Biochemist: The target is an OB domain-containing protein from Thermomicrobium.

Target sequence: MVEVRGVVRSVRSRFTFDGRPCLFINFGNYYDGDFYVVIWQEALEELAARKWDEAALRPALNGELVSVTGLLDVHRAGNRVNPQIHYREPGQIVVLRPPQRGGNIVI

Starting minibinder: VPDEDDEDDADWDEVLALLRLLNSGELSPEERALFFRALLASSRPLRRIFRRINRTAEVRVIPP

The two are predicted to dock like this:
Amino acid sequence: MVEVRGVVRSVRSRFTFDGRPCLFINFGNYYDGDFYVVIWQEALEELAARKWDEAALRPALNGELVSVTGLLDVHRAGNRVNPQIHYREPGQIVVLRPPQRGGNIVI
Amino acid sequence: VPDEDDEDDADWDEVLALLRLLNSGELSPEERALFFRALLASSRPLRRIFRRINRTAEVRVIPP
């Protein structure tokens, strides 16, 4: 298990080849092989049921310092390799905020 | 000394297979942590992945 801490650069909605929605939380540039968090359709639906839909996630994450914990995985596409973590359960994503700004937000 | 391009591919296949095992849920958290640290110490591709994460963020291994 690893922790990755960094500033979220973008939150992008994507679709799988077979049309299922997913979300990428980028800490850099996907096409440069940078780290990202992927949220597949099932976890997206669970987040939305907890009121963490994309419209709520994007402003909560963009430009914020975030700690992500999970199992390190690697996505290969041709010669490109991206390190990734799959979001699967509540508590893996924490927006780090000082107490003066309301403290941490656990996603 | 032979060209190392083929060794890089074999190293990648081995690392991906070991990550698949570590992520399968078949190991205890303690076993998974030990094997992951051993893999990180011995695998150039995995260390390269850590350096790639560190371009934009900070990665650390979490103890069980």

Structural biologist: Every structure and binding outcome here is a computer prediction, not a measurement.

Biochemist: What do the binder mutations N23E and F50Y do?

Structural biologist: Predicted affinity falls sharply. In helix 1, N23 hydrogen-bonds to the backbone of target L72, whereas the longer, charged glutamate bonds to target M1 instead. Y50, in helix 3, still lies against target L72, but binder F36 loses it. We keep the starting design.

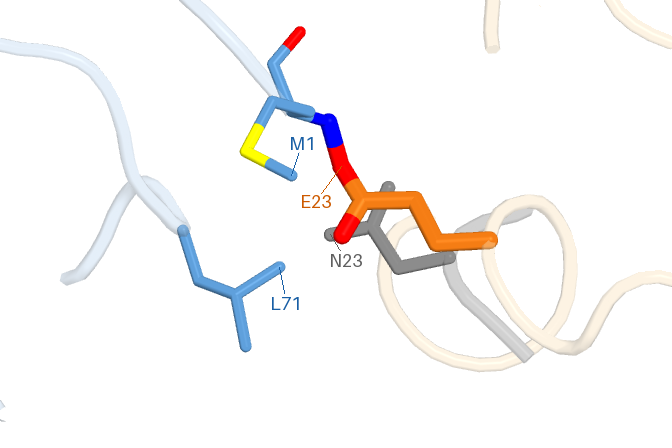
N23E beside target M1 and L71, with the old side chain gray, the new one orange and target residues blue. Here and below, any dashes link polar atoms that lie close in one sampled model; the description keeps to bonds found in a majority of the models.

Biochemist: And N23D with L46Y?

Structural biologist: This candidate comes out behind in the prediction. Aspartate matches asparagine's size but lacks its hydrogen-bond donor, and it too trades target L72 for M1. Helix 3's L46 only grazes the target, and tyrosine finds no lasting contact.

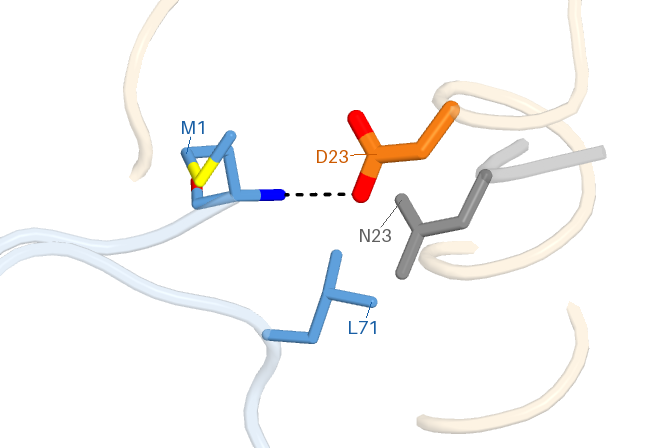
N23D with target M1 and L71.

Biochemist: What about L16R and N23P, both in helix 1?

Structural biologist: The modelled interface deteriorates badly. Leucine packed against target V74 and R76; arginine keeps V74 and pairs with target D73, but binder D13 loses its salt bridge to target R76. Proline gives up the hydrogen bond to target L72 and may distort the helix.

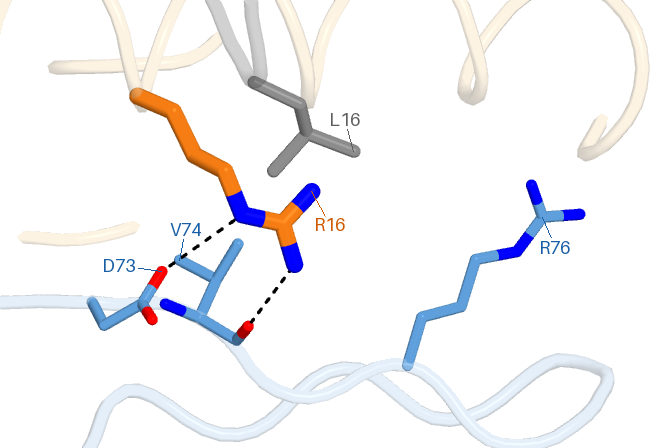
L16R near target D73, V74 and R76.

Biochemist: How do D13Y, L16V and V59Y fare?

Structural biologist: They are expected to reduce affinity. Y13 forfeits the salt bridge to target R76, and the shorter V16 hardly reaches target V74. On the binder's strand, V59 nestles against target V2 and V4, which tyrosine merely brushes.

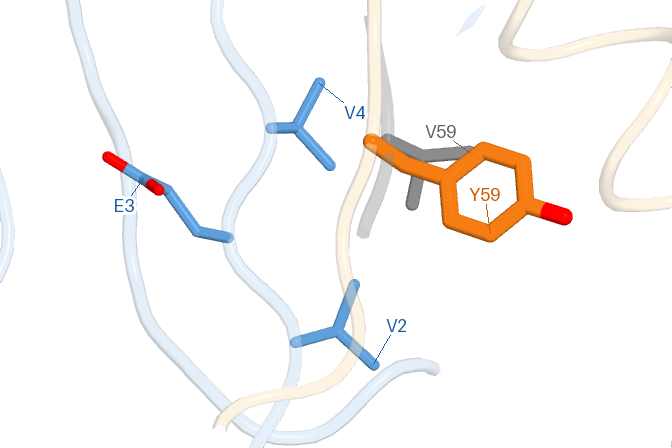
V59Y beside target V2, E3 and V4.

Biochemist: What happens with W12V and T56V?

Structural biologist: Predicted affinity rises, and this candidate becomes the current lead. In helix 1, tryptophan touched target V81, while valine also reaches R76, and binder L19 settles onto target L72, D73 and V74. In helix 3, V56 keeps threonine's contacts with target G28 and D34 and adds F27. Swapping a hydroxyl for a methyl plausibly suits that aromatic neighbour, though either mutation could be responsible.

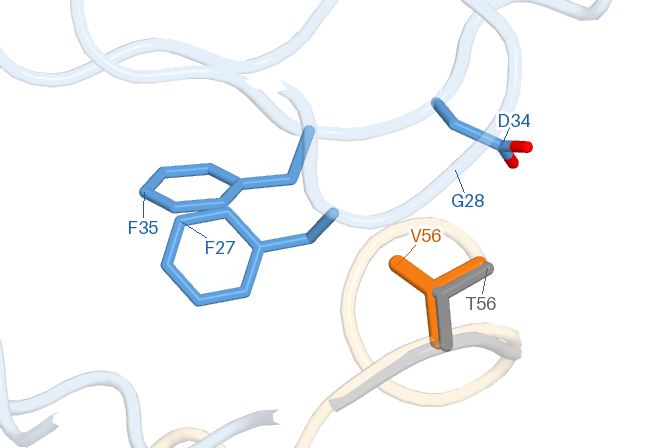
T56V among target F27, G28, D34 and F35.

Biochemist: And V12P with V56S at those same positions?

Structural biologist: That is a predicted loss against the current lead. Proline lets go of target R76 and scarcely meets V81. The small, polar serine retains only target D34, giving up F27 and G28.

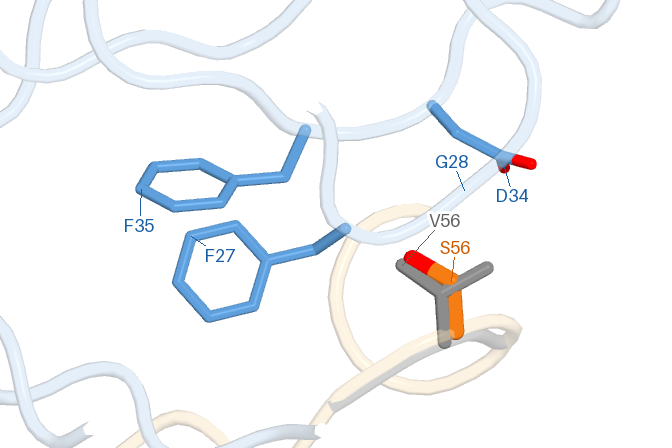
V56S among target F27, G28, D34 and F35.

Biochemist: What comes of R55E and A57I?

Structural biologist: The pair comes out far behind, and the model cannot place the binder reliably. In helix 3, R55 bonds to the backbone of target D32 and pairs with D34, so glutamate would probably be repelled. Isoleucine may also crowd the loop where A57 skims target V4 and F27.

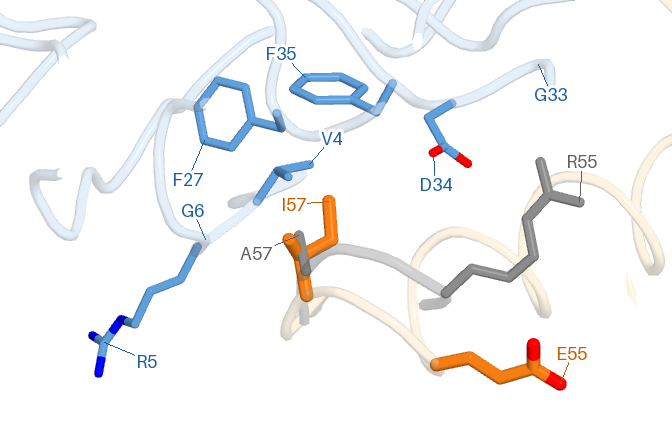
R55E and A57I near target V4, F27 and D34.

Biochemist: What about E7M with V12W?

Structural biologist: Predicted affinity drops steeply. The N-terminal loop's E7 grazed target V81, and methionine makes no stable contact. The restored tryptophan touches target V74, R76 and V81, but binder D13 loses target R76 and binder L16 loses target V74. Its bulk may displace its neighbours.

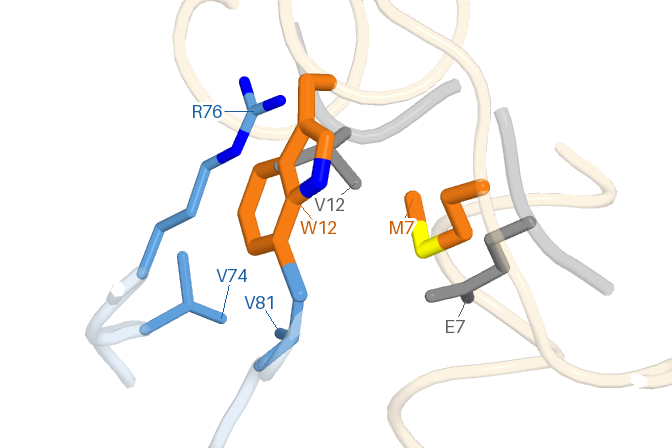
V12W and E7M with target V74, R76 and V81.

Biochemist: And V1R with D3S?

Structural biologist: The prediction is essentially unchanged. Both positions lie in the binder's N-terminal loop, without persistent target contacts before or after. The current lead stays.

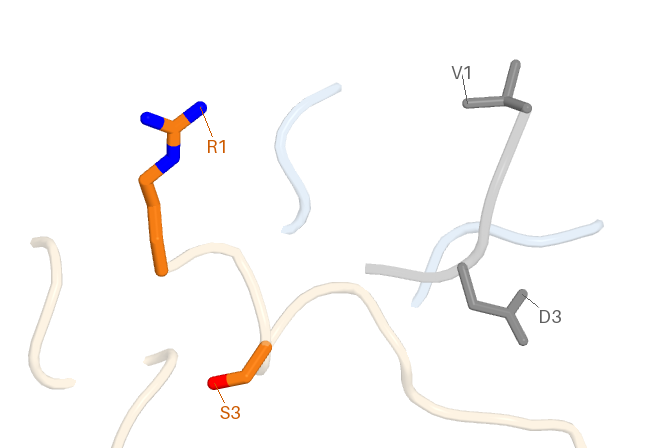
V1R and D3S, with no target residue close enough to draw.

Biochemist: How does N23I with I49W do?

Structural biologist: It brings a large predicted loss, with no trustworthy binding arrangement. Isoleucine cannot make N23's side-chain hydrogen bond to target L72. In helix 3, I49 fits against target V74 and P83, where tryptophan may be too big.

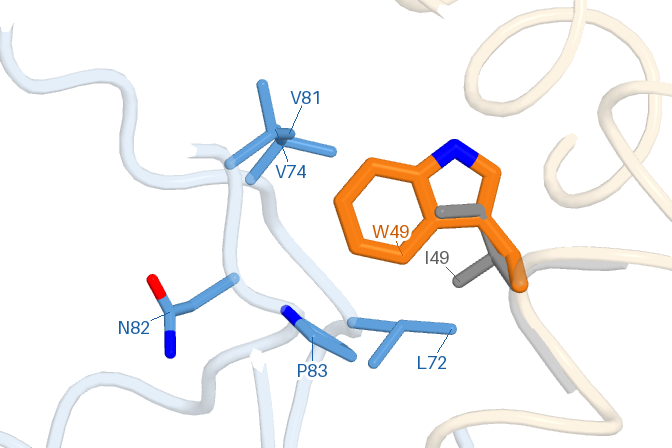
I49W near target L72, V74 and P83.

Biochemist: What do A57S and E58P change?

Structural biologist: Predicted affinity holds about level, so neither is kept. Serine brushes the same target residues as alanine, though binder V56 slips off target F27 and G28. At the start of the strand, proline preserves E58's backbone hydrogen bond with target R5, presumably through its carbonyl.

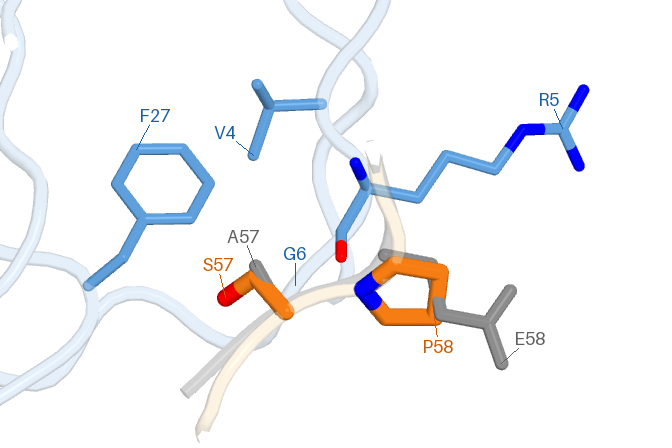
A57S and E58P beside target V4, R5, G6 and F27.

Biochemist: And P2R with E58D?

Structural biologist: This candidate roughly ties in the prediction, leaving the current lead in place. Binder position 2 stays off the target, and D58 retains the backbone bond with target R5, which suggests the side chain matters little there.

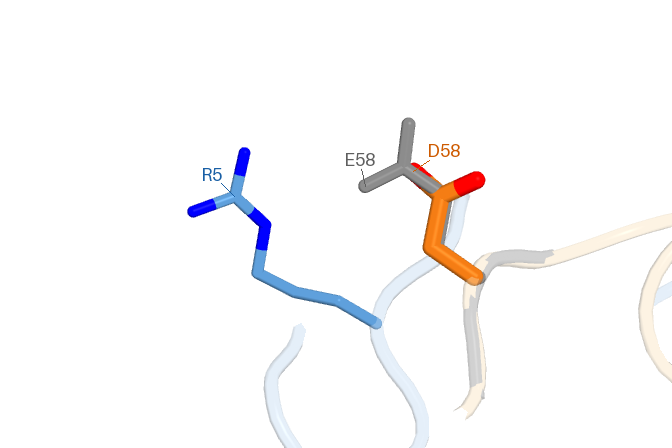
E58D next to target R5.

Biochemist: What about R55M and V59M?

Structural biologist: They are expected to reduce affinity greatly. Uncharged M55 loses arginine's hold on target D32 and D34. M59 keeps target V2 and V4 and extends to L72, but binder F50 loses that same leucine.

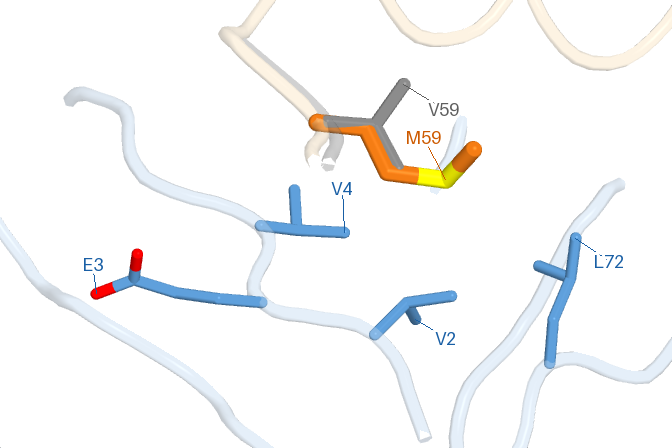
V59M with target V2, E3, V4 and L72.

Biochemist: How do I53D and R55K turn out?

Structural biologist: The modelled interface deteriorates severely, leaving the binder's position uncertain. Helix 3's I53 rests on target V4, F35 and P83, a greasy patch where burying a carboxylate should be costly. Lysine keeps the positive charge at 55, but this pairing cannot show whether it substitutes for arginine.

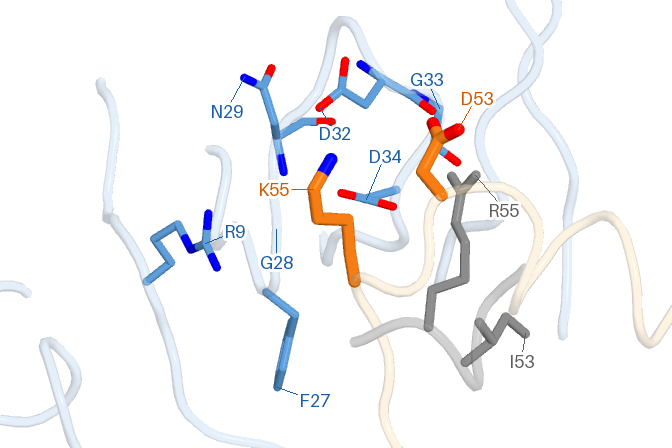
I53D and R55K near target F27, D32 and D34.

Biochemist: And D13W with V61A?

Structural biologist: Predicted affinity falls. Tryptophan only grazes target R76, with which aspartate formed a salt bridge, and binder V12 loses that arginine too. On the strand, alanine touches target M1 and V2 lightly, as valine did.

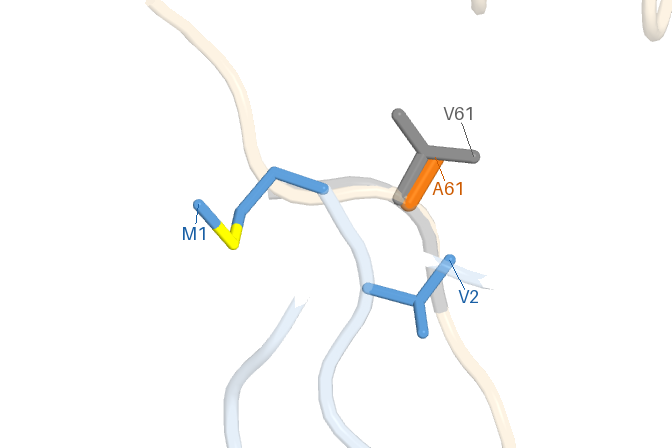
V61A beside target M1 and V2.

Biochemist: What happens with V12D and I49F?

Structural biologist: They come out behind in the prediction. D12 keeps target V81 but loses R76, forming no salt bridge despite its charge. F49 adds target L72 to isoleucine's contacts with V74 and P83, so extra contact alone doesn't ensure a gain.

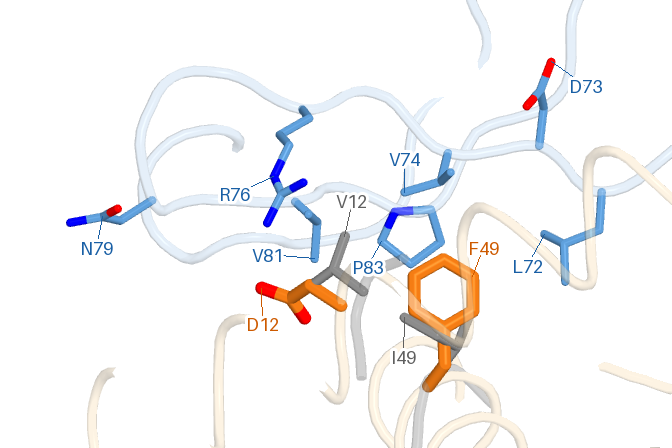
V12D and I49F with target L72, V74, R76, V81 and P83.

Biochemist: What about E7M with V61L?

Structural biologist: The modelled interface improves, and both enter the current lead. M7 again has no lasting contact, and L61, like valine, only skims target M1 and V2. Helix 2's R32 regains target L71, but the contacts don't really explain the gain. It does hint that tryptophan was the problem in the earlier E7M candidate.

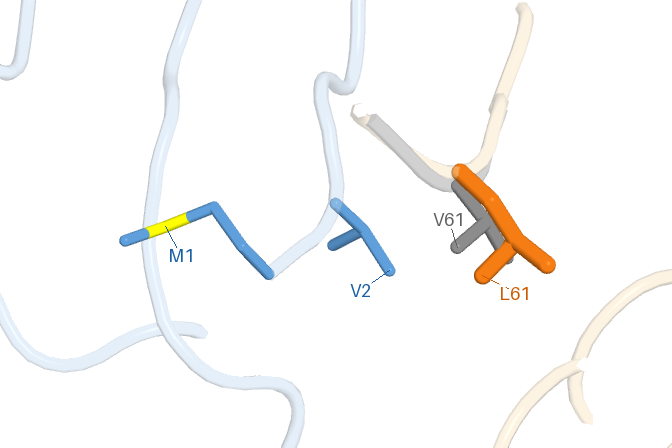
V61L beside target M1 and V2.

Biochemist: How do V59N and R60H fare on the strand?

Structural biologist: They give a large predicted loss. Polar asparagine abandons target V2 and barely reaches V4. Histidine keeps the backbone pairing with target E3, but offers a hydrogen bond in place of arginine's salt bridge. Binder D13 also loses target R76.

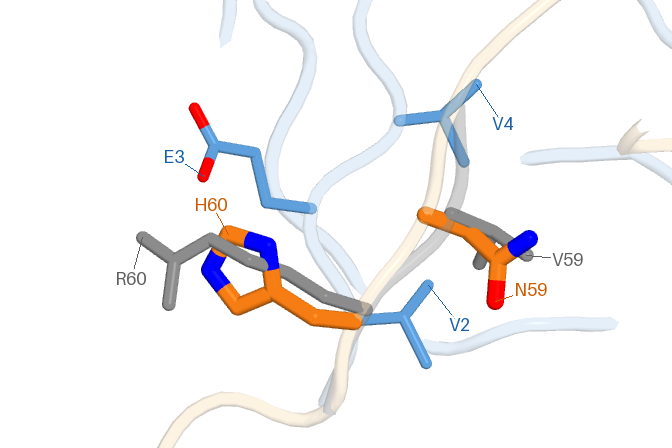
V59N and R60H opposite target V2, E3 and V4.

Biochemist: And E14Q, L16E and F36W?

Structural biologist: Together they are expected to enhance affinity, and all are carried forward. Binder position 14 stays off the target. E16 trades leucine's packing on target V74 for a salt bridge with R76, joining the acidic face of helix 1. In helix 2, W36 covers target V2 and L72 as phenylalanine did, while binder I53 gains target L72. The salt bridge is a plausible cause, but no candidate isolates it.

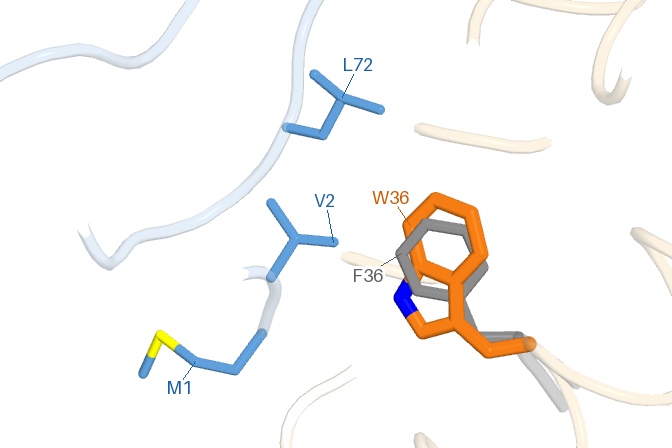
F36W with target M1, V2 and L72.

Biochemist: Which design is best overall?

Structural biologist: That last one, carrying E7M, W12V, E14Q, L16E, F36W, T56V and V61L. It comes out far ahead of the start in the prediction, with a confidently modelled interface.

Final sequence: VPDEDDMDDADVDQVEALLRLLNSGELSPEERALFWRALLASSRPLRRIFRRINRVAEVRLIPP

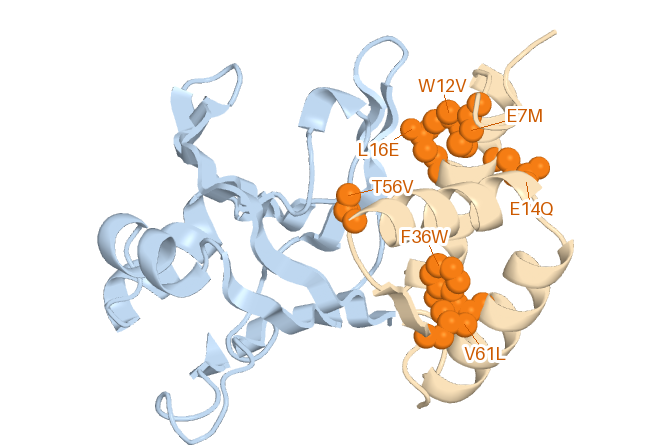
The final complex, with the target pale blue, the binder pale orange and side chains that differ from the start as orange spheres.

Biochemist: So what does this target want from a binder?

Structural biologist: The predictions favor a hydrophobic centre with matched charges around it. Binder L19, W36, I49, F50, I53 and V59 cover the nonpolar surface formed by target V2, V4, F35, L72, V74 and P83. Compact valines suit position 12, near target V81, and position 56, near target F27. Binder residues 58, 60 and 62 pair through their backbones with target R5, E3 and M1.

Acidic residues at binder positions 9, 13 and 16 meet target R76, while arginines at 55 and 60 meet target D34 and E3. Binder N23 and R52 hydrogen-bond to the target's backbone at L72 and V81.

Mutations always came in groups, so individual blame is tentative. Still, the predictions argue against replacing binder D13, N23, R55 or V59, putting aromatic bulk at 12 or 49, or burying a charge at 53.